Refining a minibinder against a GIY-YIG nuclease family protein

The target is a GIY-YIG nuclease family protein from a Chromatiales bacterium.

Target sequence: MPVSQPLSSDPGTYALIMSCRKSSRLAVGKLGNMMLQPGFYIYVGSALGPGGIKARVSRHRRRNKKLHWHIDYLRRQTALIETWTMTGTINHEHAWAAALTKKYVTACNRFGASDCRCSSHLFYTAIRPSPDIIDALCCDIDSRLEVKIF

Starting binder: SPEELREALERLAILILQELGGRAQRALLRYDRAIKRGASPEVIARREAEFERAKARNERMFERFQEIFR

The predicted pose of the binder on its target:
Amino acid sequence: MPVSQPLSSDPGTYALIMSCRKSSRLAVGKLGNMMLQPGFYIYVGSALGPGGIKARVSRHRRRNKKLHWHIDYLRRQTALIETWTMTGTINHEHAWAAALTKKYVTACNRFGASDCRCSSHLFYTAIRPSPDIIDALCCDIDSRLEVKIF
Amino acid sequence: SPEELREALERLAILILQELGGRAQRALLRYDRAIKRGASPEVIARREAEFERAKARNERMFERFQEIFR
């Protein structure tokens, strides 16, 4: 996907917006087969290590890579149409996931959530999602925080 | 309000598609189990047909909602 501006190398929180037009069978390692249904998926993550958001999101943009995470299997079967980012050294991944549960539905129990108490970091909607609920959350935390869309 | 009505319809679309998707997922699981258990060719074919129908219904409904919310 073309990007109108460069991704930040700063640490931060991000969401991957993916589209799926056709149902597909998805083998997710030891989880077995699941059906990826038509619609839009939101995957929330953080990039607090070396290379920040740019390094992590660039890896997710690649489709041909060694499959390490649940999200890697999903990216093989979806189109990445948009990315939401917010720079900062505080990890907001769980806050974003919690906010998204207010508007969207968890798509796969425990997907990407092995190290937290969240039910899932993957969400589903039938309509192209908007960052509005994340914008509102960020404004509540600190009005200077800004969600950038790529 | 018109905005509230649209939001309600979008929530309804999500619920409908989640239900149809759940039906398709359960049909897929039954098909996979039939294969693993070595069920008869007739049972396997029935489970596959059930899955394909559930899958197709989900895809058609998604396309309808994309037309409505275009």
């Amino acid at each position: 996907m073309p990007v109108s501006q460069p991704l930040s190398s700063d640490p931060g929180t991000y969401a991957l917006i993916m589209s799926c037009r056709k149902s597909s069978r998805l083998a997710v390692g030891k989880l077995g087969n699941m059906m990826l249904q038509p619609g839009f998926y939101i995957y929330v993550g953080s990039a607090l290590g070396p290379g920040g958001i740019k390094a992590r999101v660039s890896r997710h943009r690649r489709r041909n890579k060694k499959l390490h995470w649940h999200i890697d299997y999903l990216r093989r079967q979806t189109a990445l149409i948009e990315t939401w980012t917010m720079t900062g050294t505080i990890n907001h991944e769980h806050a974003w996931a919690a906010a998204l549960t207010k508007k969207y539905v968890t798509a796969c129990n425990r997907f990407g959530a092995s190290d937290c108490r969240c039910s899932s970091h993957l969400f589903y909607t039938a309509i192209r999602p908007s960052p509005d609920i994340i914008d509102a959350l960020c404004c509540d935390i600190d009005s200077r925080l800004e969600v950038k869309i790529f | 309000s018109p905005e509230e009505l649209r939001e309600a319809l979008e929530r309804l679309a999500i619920l409908i598609l989640q239900e149809l998707g759940g039906r398709a997922q359960r049909a897929l699981l039954r098909y996979d189990r039939a294969i693993k258990r070595g069920a008869s060719p007739e049972v396997i074919a029935r489970r596959e047909a059930e899955f394909e129908r559930a899958k197709a219904r989900n895809e058609r409904m998604f396309e309808r909602f994309q037309e409505i919310f275009r």

All structures and binding outcomes here are computer predictions rather than measurements.

The first candidate makes the edit F62Q in the binder's second helix. The starting design has no reliable placement on the target, so F62 has no known partners. The candidate is expected to be a weaker binder. It cannot be placed reliably either, which leaves no contacts to explain the difference.

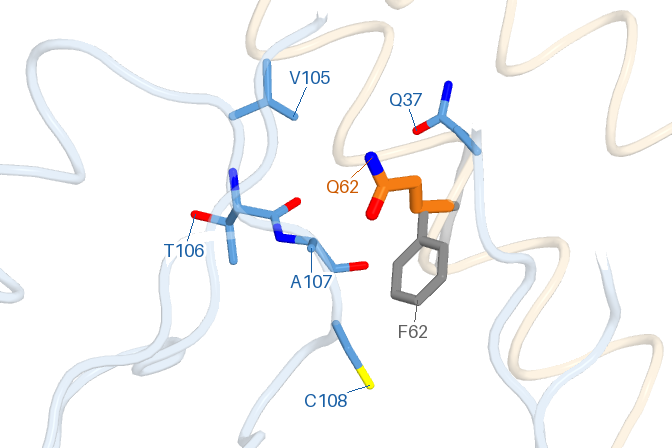
F62Q near target Q37 and V105, with the old binder laid onto the new pose, the old side chain gray, the new one orange and target residues blue. Here and below, any dashes link polar atoms that lie close in one sampled model; the description keeps to bonds found in a majority of the models.

F62E puts an acid in place of the same phenylalanine. Again a weaker binder than the start is expected. The binding position is still uncertain, and the starting sequence remains the working design.

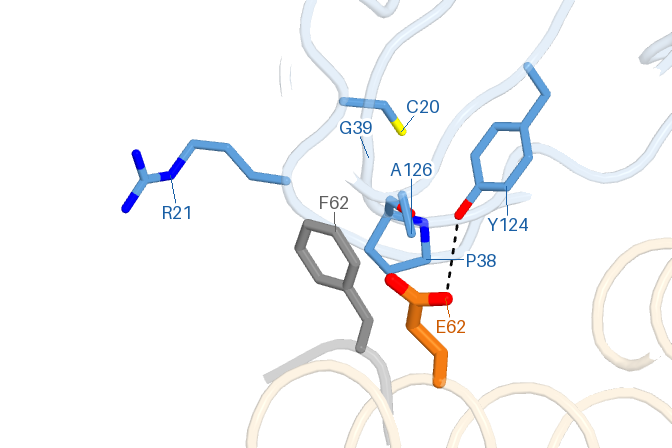
F62E with target R21, P38, G39 and Y124.

Q25N/E59D shortens one side chain in each helix by a carbon, at positions that have no defined contacts yet. This candidate is expected to be a much stronger binder and becomes the working design. N25 packs against target M35 and hydrogen-bonds to its backbone, while D59 hydrogen-bonds to target S23. Shorter polar side chains have less freedom to lose on binding, which may help, though this pair alone cannot show which edit matters more.

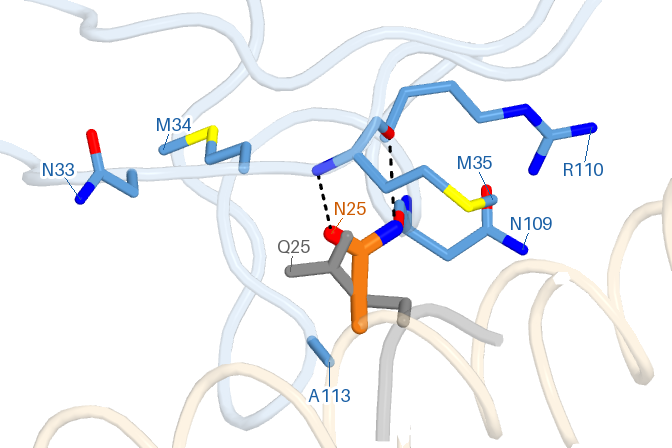
Q25N with target N33, M34 and M35.

D59I replaces the aspartate that bonds to target S23 with a branched hydrocarbon. The expected result is a far weaker binder, with no dependable placement. Isoleucine's side chain cannot hydrogen-bond, so the link to the serine probably helps locate the second helix.

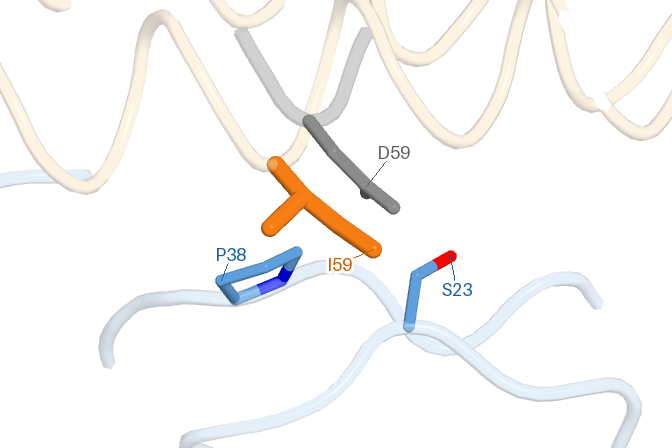
D59I with target S23 and P38.

E19K reverses the charge of a first-helix residue that has no lasting contact with the target. A stronger binder is expected, and the edit joins the working design. K19 makes no lasting contact either, so the interface offers no direct explanation. An effect on overall charge or on the helix itself is possible.

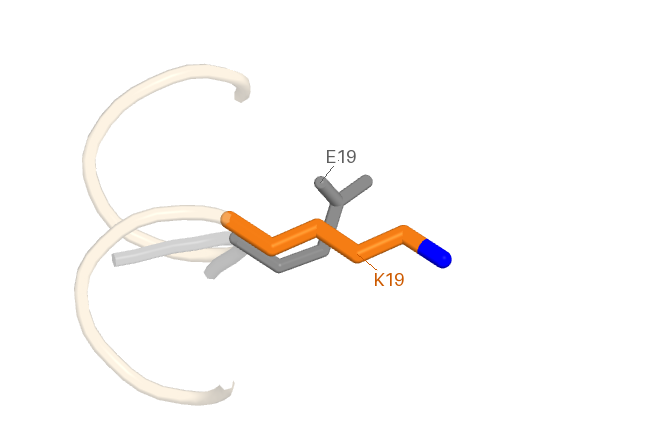
E19K, with no target residue close enough to draw.

E10D shortens a glutamate that only grazes target K103 and I127. This is expected to give a weaker binder. D10 rests against I127, but the binder's Q18 loses its packing on target V105, and its K55 leaves target M35 as the hydrogen bonds around target S23 rearrange. Aspartate suits helices less well than glutamate, which might underlie these distant shifts.

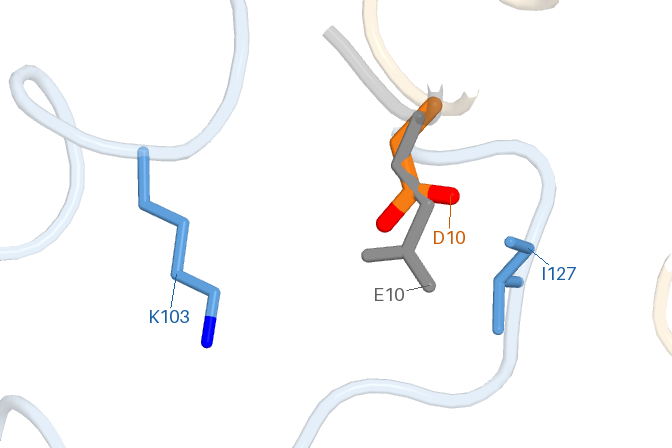
E10D with target K103 and I127.

N25Q restores the original glutamine where asparagine packs on target M35 and bonds to its backbone. The candidate is expected to be a much weaker binder than the working design. Q25 keeps the bond but packs against target M34 instead, and the binder's I14 slides from target V105 and T125 to I127. The extra carbon seems to shift how the helix sits, suggesting that N25 contributed to the earlier paired gain.

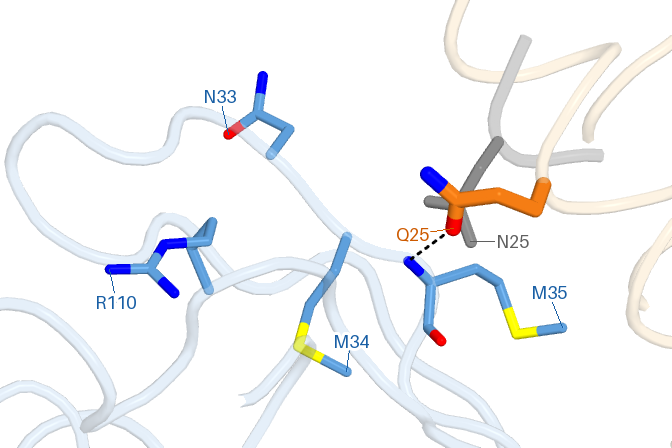
N25Q with target N33, M34 and M35.

N58I/F62L alters two residues a turn apart: N58 hydrogen-bonds to target Q37, and F62 lies against target P38 and G39. Together the edits are expected to make a far weaker binder, and the model cannot settle on a binding position. A polar link and an aromatic surface disappear at once, so either could be responsible.

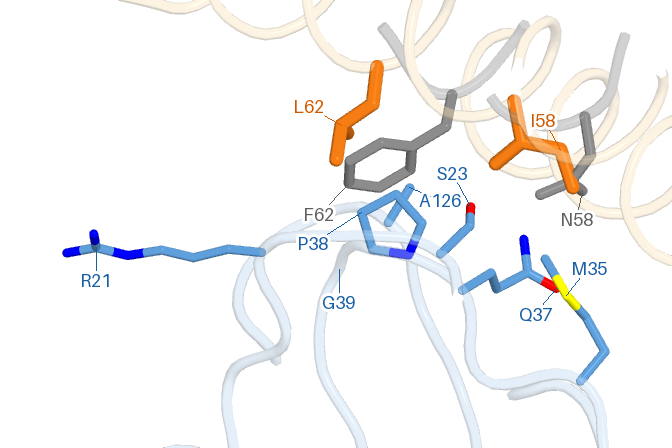
N58I/F62L with target Q37, P38 and G39.

Y31L exchanges a tyrosine that just brushes target R25. Here a weaker binder is expected. L31 brushes the same arginine, and the binder's K55 loses its hydrogen bond to target S23. The nearly unchanged local contact does little to explain the result.

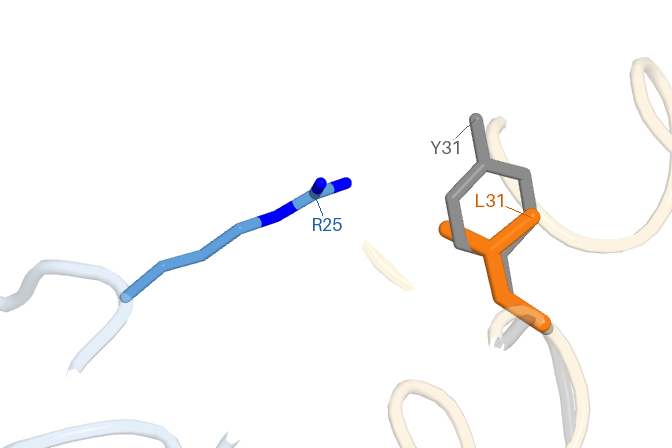
Y31L with target R25.

Q18R/N25T edits two first-helix residues. Q18 packs on target V105 and bonds to the backbone of target T106, while N25 holds target M35. The pair is expected to yield a weaker binder. R18 keeps the packing without the bond, and T25 keeps its backbone bond but packs on target M34. A new salt bridge from the binder's D32 to target R25 evidently does not compensate, and neither edit can be singled out.

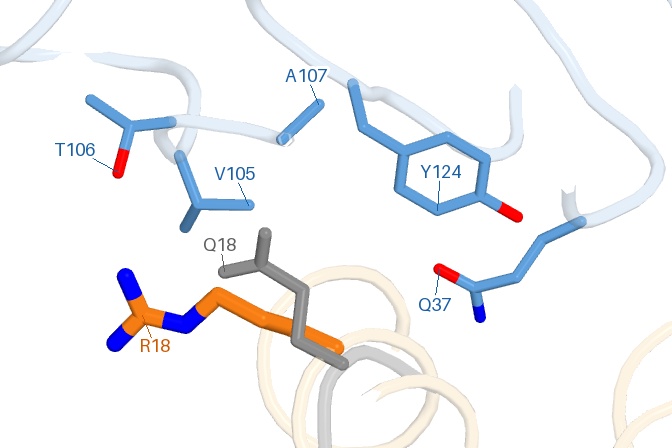
Q18R with target V105, T106 and Y124.

I14V/Q66F trims an isoleucine that packs on target V105 and T125 and replaces a glutamine bonded to the backbone of target A126. This candidate, too, is expected to be a weaker binder. V14 touches target T125 and A126, F66 lies against target R21, and the binder's N25 and K55 both stop packing on target M35. The lost backbone bond may matter, but the two edits' effects cannot be separated.

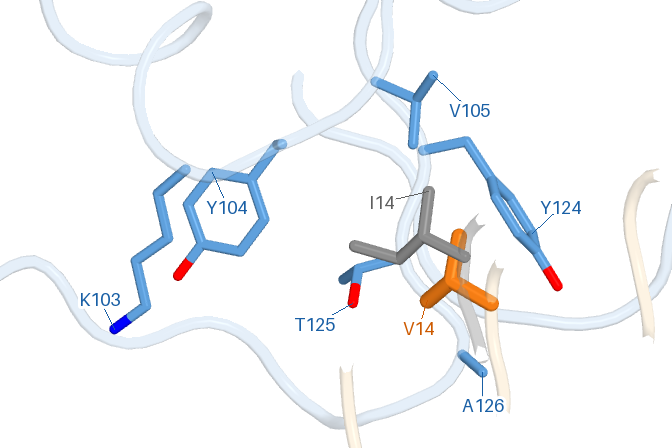
I14V with target V105, T125 and A126.

A24W puts the largest side chain where a lone methyl group meets target M35. The prediction is for a much weaker binder that has no reliable placement. The helix probably passes too close to the methionine to leave room for an indole ring.

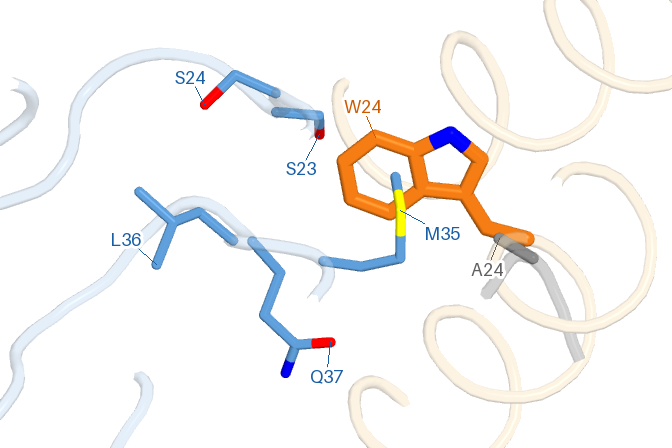
A24W with target M35, L36 and Q37.

Q66W changes only the glutamine that bonds to the backbone of target A126. It is expected to be a far weaker binder. W66 packs on target R21 and F40 but makes no such bond, while the binder's I14 leaves target V105 and T125 and its L28 leaves target N33. Both rings tried here abandon A126 for R21, suggesting that the polar link is worth more than added bulk.

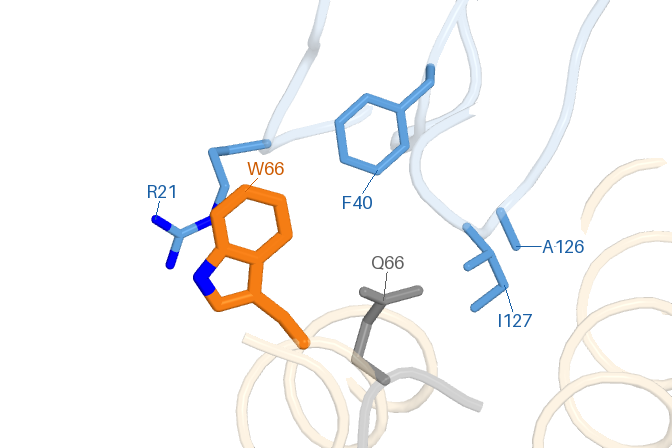
Q66W with target R21, F40 and A126.

F62L now appears alone, replacing the ring that covers target P38 and G39. A much weaker binder is expected, and its position on the target becomes uncertain. This edit is therefore enough to account for the N58I/F62L result. Proline and glycine offer a shallow surface that a flat ring likely covers better than leucine does.

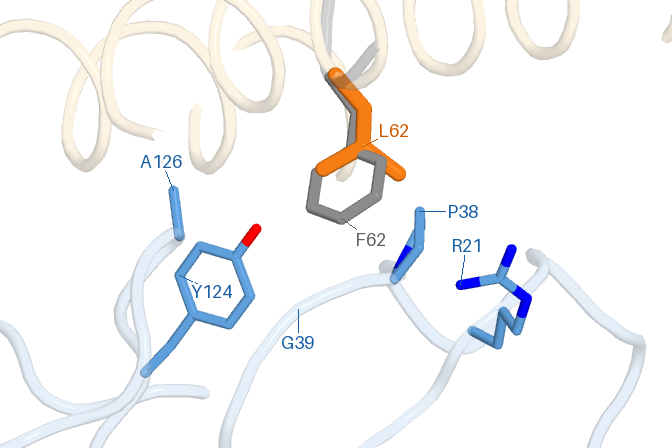
F62L near target P38 and G39, with the variant laid onto the earlier design's pose.

N25Q/E48R lengthens the asparagine at target M35 and reverses the charge of E48, which has no persistent target contact. The combination is expected to be a far weaker binder, with no trustworthy placement. N25Q already carries a large predicted cost alone, so little can be concluded about R48.

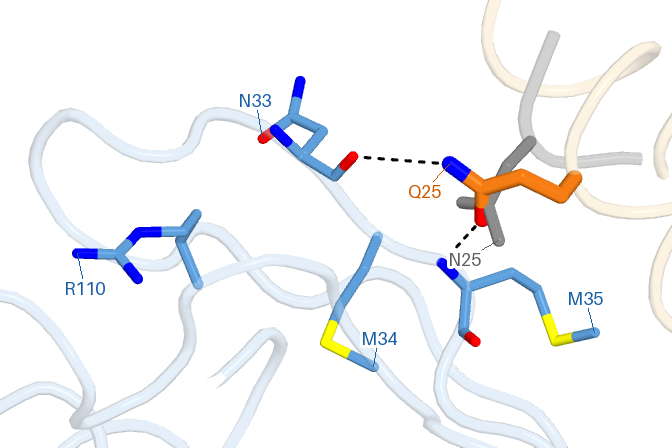
N25Q with target M34, M35 and R110.

Q18L substitutes a hydrophobic side chain for the glutamine that packs on target V105 and bonds to the backbone of target T106. The candidate is expected to be a stronger binder, and the working design takes on L18. The bond is gone, but leucine packs on both V105 and target Y124. This patch appears to reward nonpolar contact, consistent with the charged R18 bringing no gain in its paired candidate.

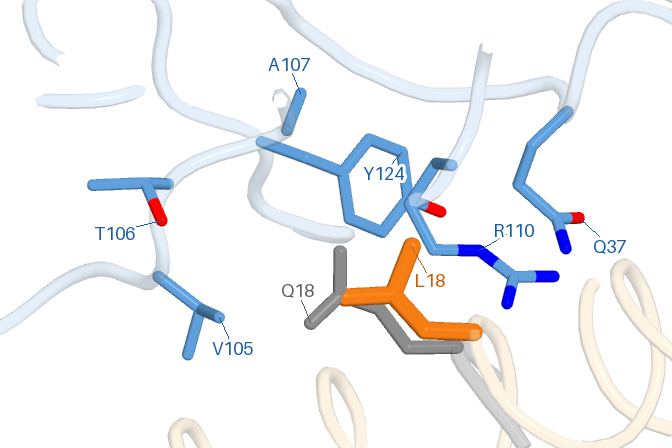
Q18L with target V105, T106 and Y124.

I14S places a small polar residue where isoleucine now packs on target Y104, V105, Y124 and T125. The expectation is a stronger binder, so this edit is also carried forward. S14 still touches Y124 and hydrogen-bonds to the backbone of target A126. The binder's E7 gains a salt bridge with target K103 and its E10 packs on target I127, although its L17 loses a backbone bond to target Q37. Serine may let the helix settle closer while supplying a bond that isoleucine and valine side chains cannot.

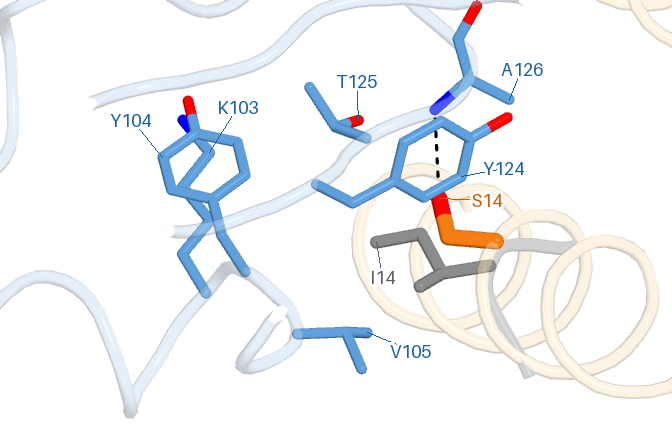
I14S with target Y124, T125 and A126.

L28E introduces a charge where leucine lies against target N33 and M34. A far weaker binder is expected. E28 forms a salt bridge with target R25 instead, while the binder's A24 loses its packing on target M35 and its N25 loses the backbone bond there. An exposed ion pair seems a poor trade for this hold on the target strand.

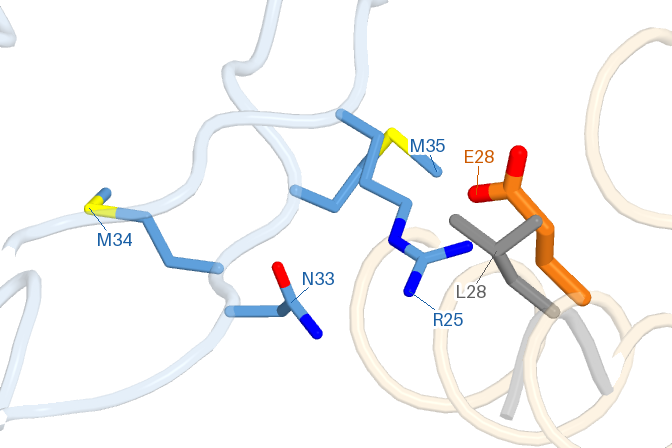
L28E with target R25, N33 and M34.

F51S/F62Q removes two aromatic rings, one packed on target M35 and the other on target P38 and G39. This is expected to make a much weaker binder, and no binding position emerges clearly. Losing F62 could suffice, as F62L suggests, so the importance of F51 stays open.

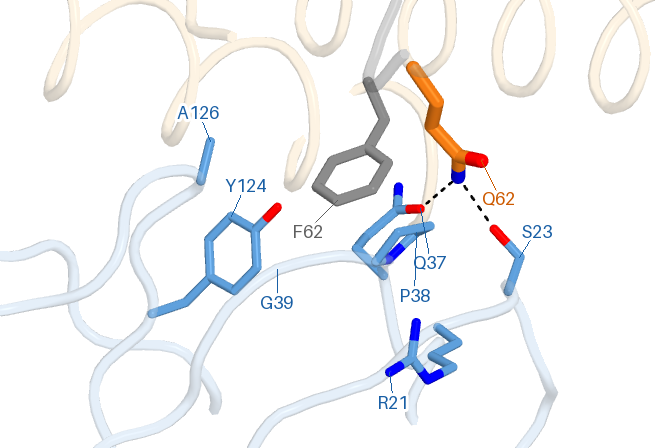
F62Q with target P38, G39 and Y124.

The best design overall carries I14S/Q18L/E19K/Q25N/E59D. It is expected to be a far stronger binder than the start, and its interface is predicted with confidence.

Final binder: SPEELREALERLASLILLKLGGRANRALLRYDRAIKRGASPEVIARREAEFERAKARNDRMFERFQEIFR

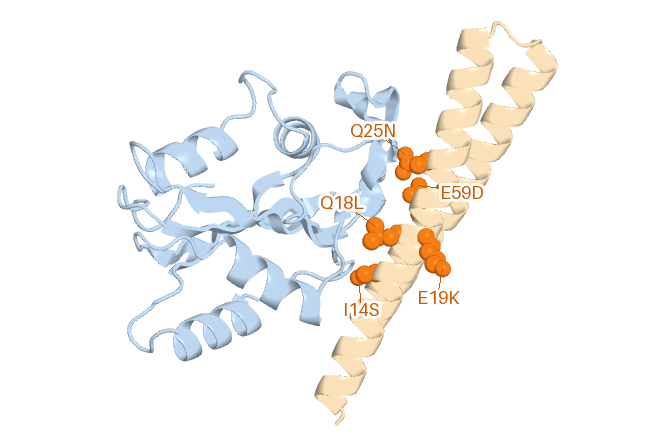
The final complex, with the target pale blue, the binder pale orange and side chains that differ from the start as orange spheres.

The predictions favor a close fit along the target strand from N33 to M35, using a small residue at binder position 24, asparagine at 25 and a hydrophobic leucine at 28, with the binder's F51 and K55 also packing on M35. On the second helix, they favor an aromatic ring at 62 over target P38 and G39, flanked by hydrogen-bonding side chains: D59 to target S23 and Q66 to the backbone of target A126. The binder's N58 bonds to target Q37 but is never tested alone. Around target V105 and Y124, they favor leucine at binder position 18 and a small hydrogen-bonding serine at 14. Glutamate at 10, tyrosine at 31 and lysine at 19 are also preferred, for less clear reasons.

The predictions argue against bulk at binder positions 24 and 66, a longer amide at 25, an acid at 28, a nonpolar residue at 59 and losing the ring at 62. New salt bridges to target R25 appear only in candidates expected to be weaker binders, so an added contact should be judged alongside whatever it displaces.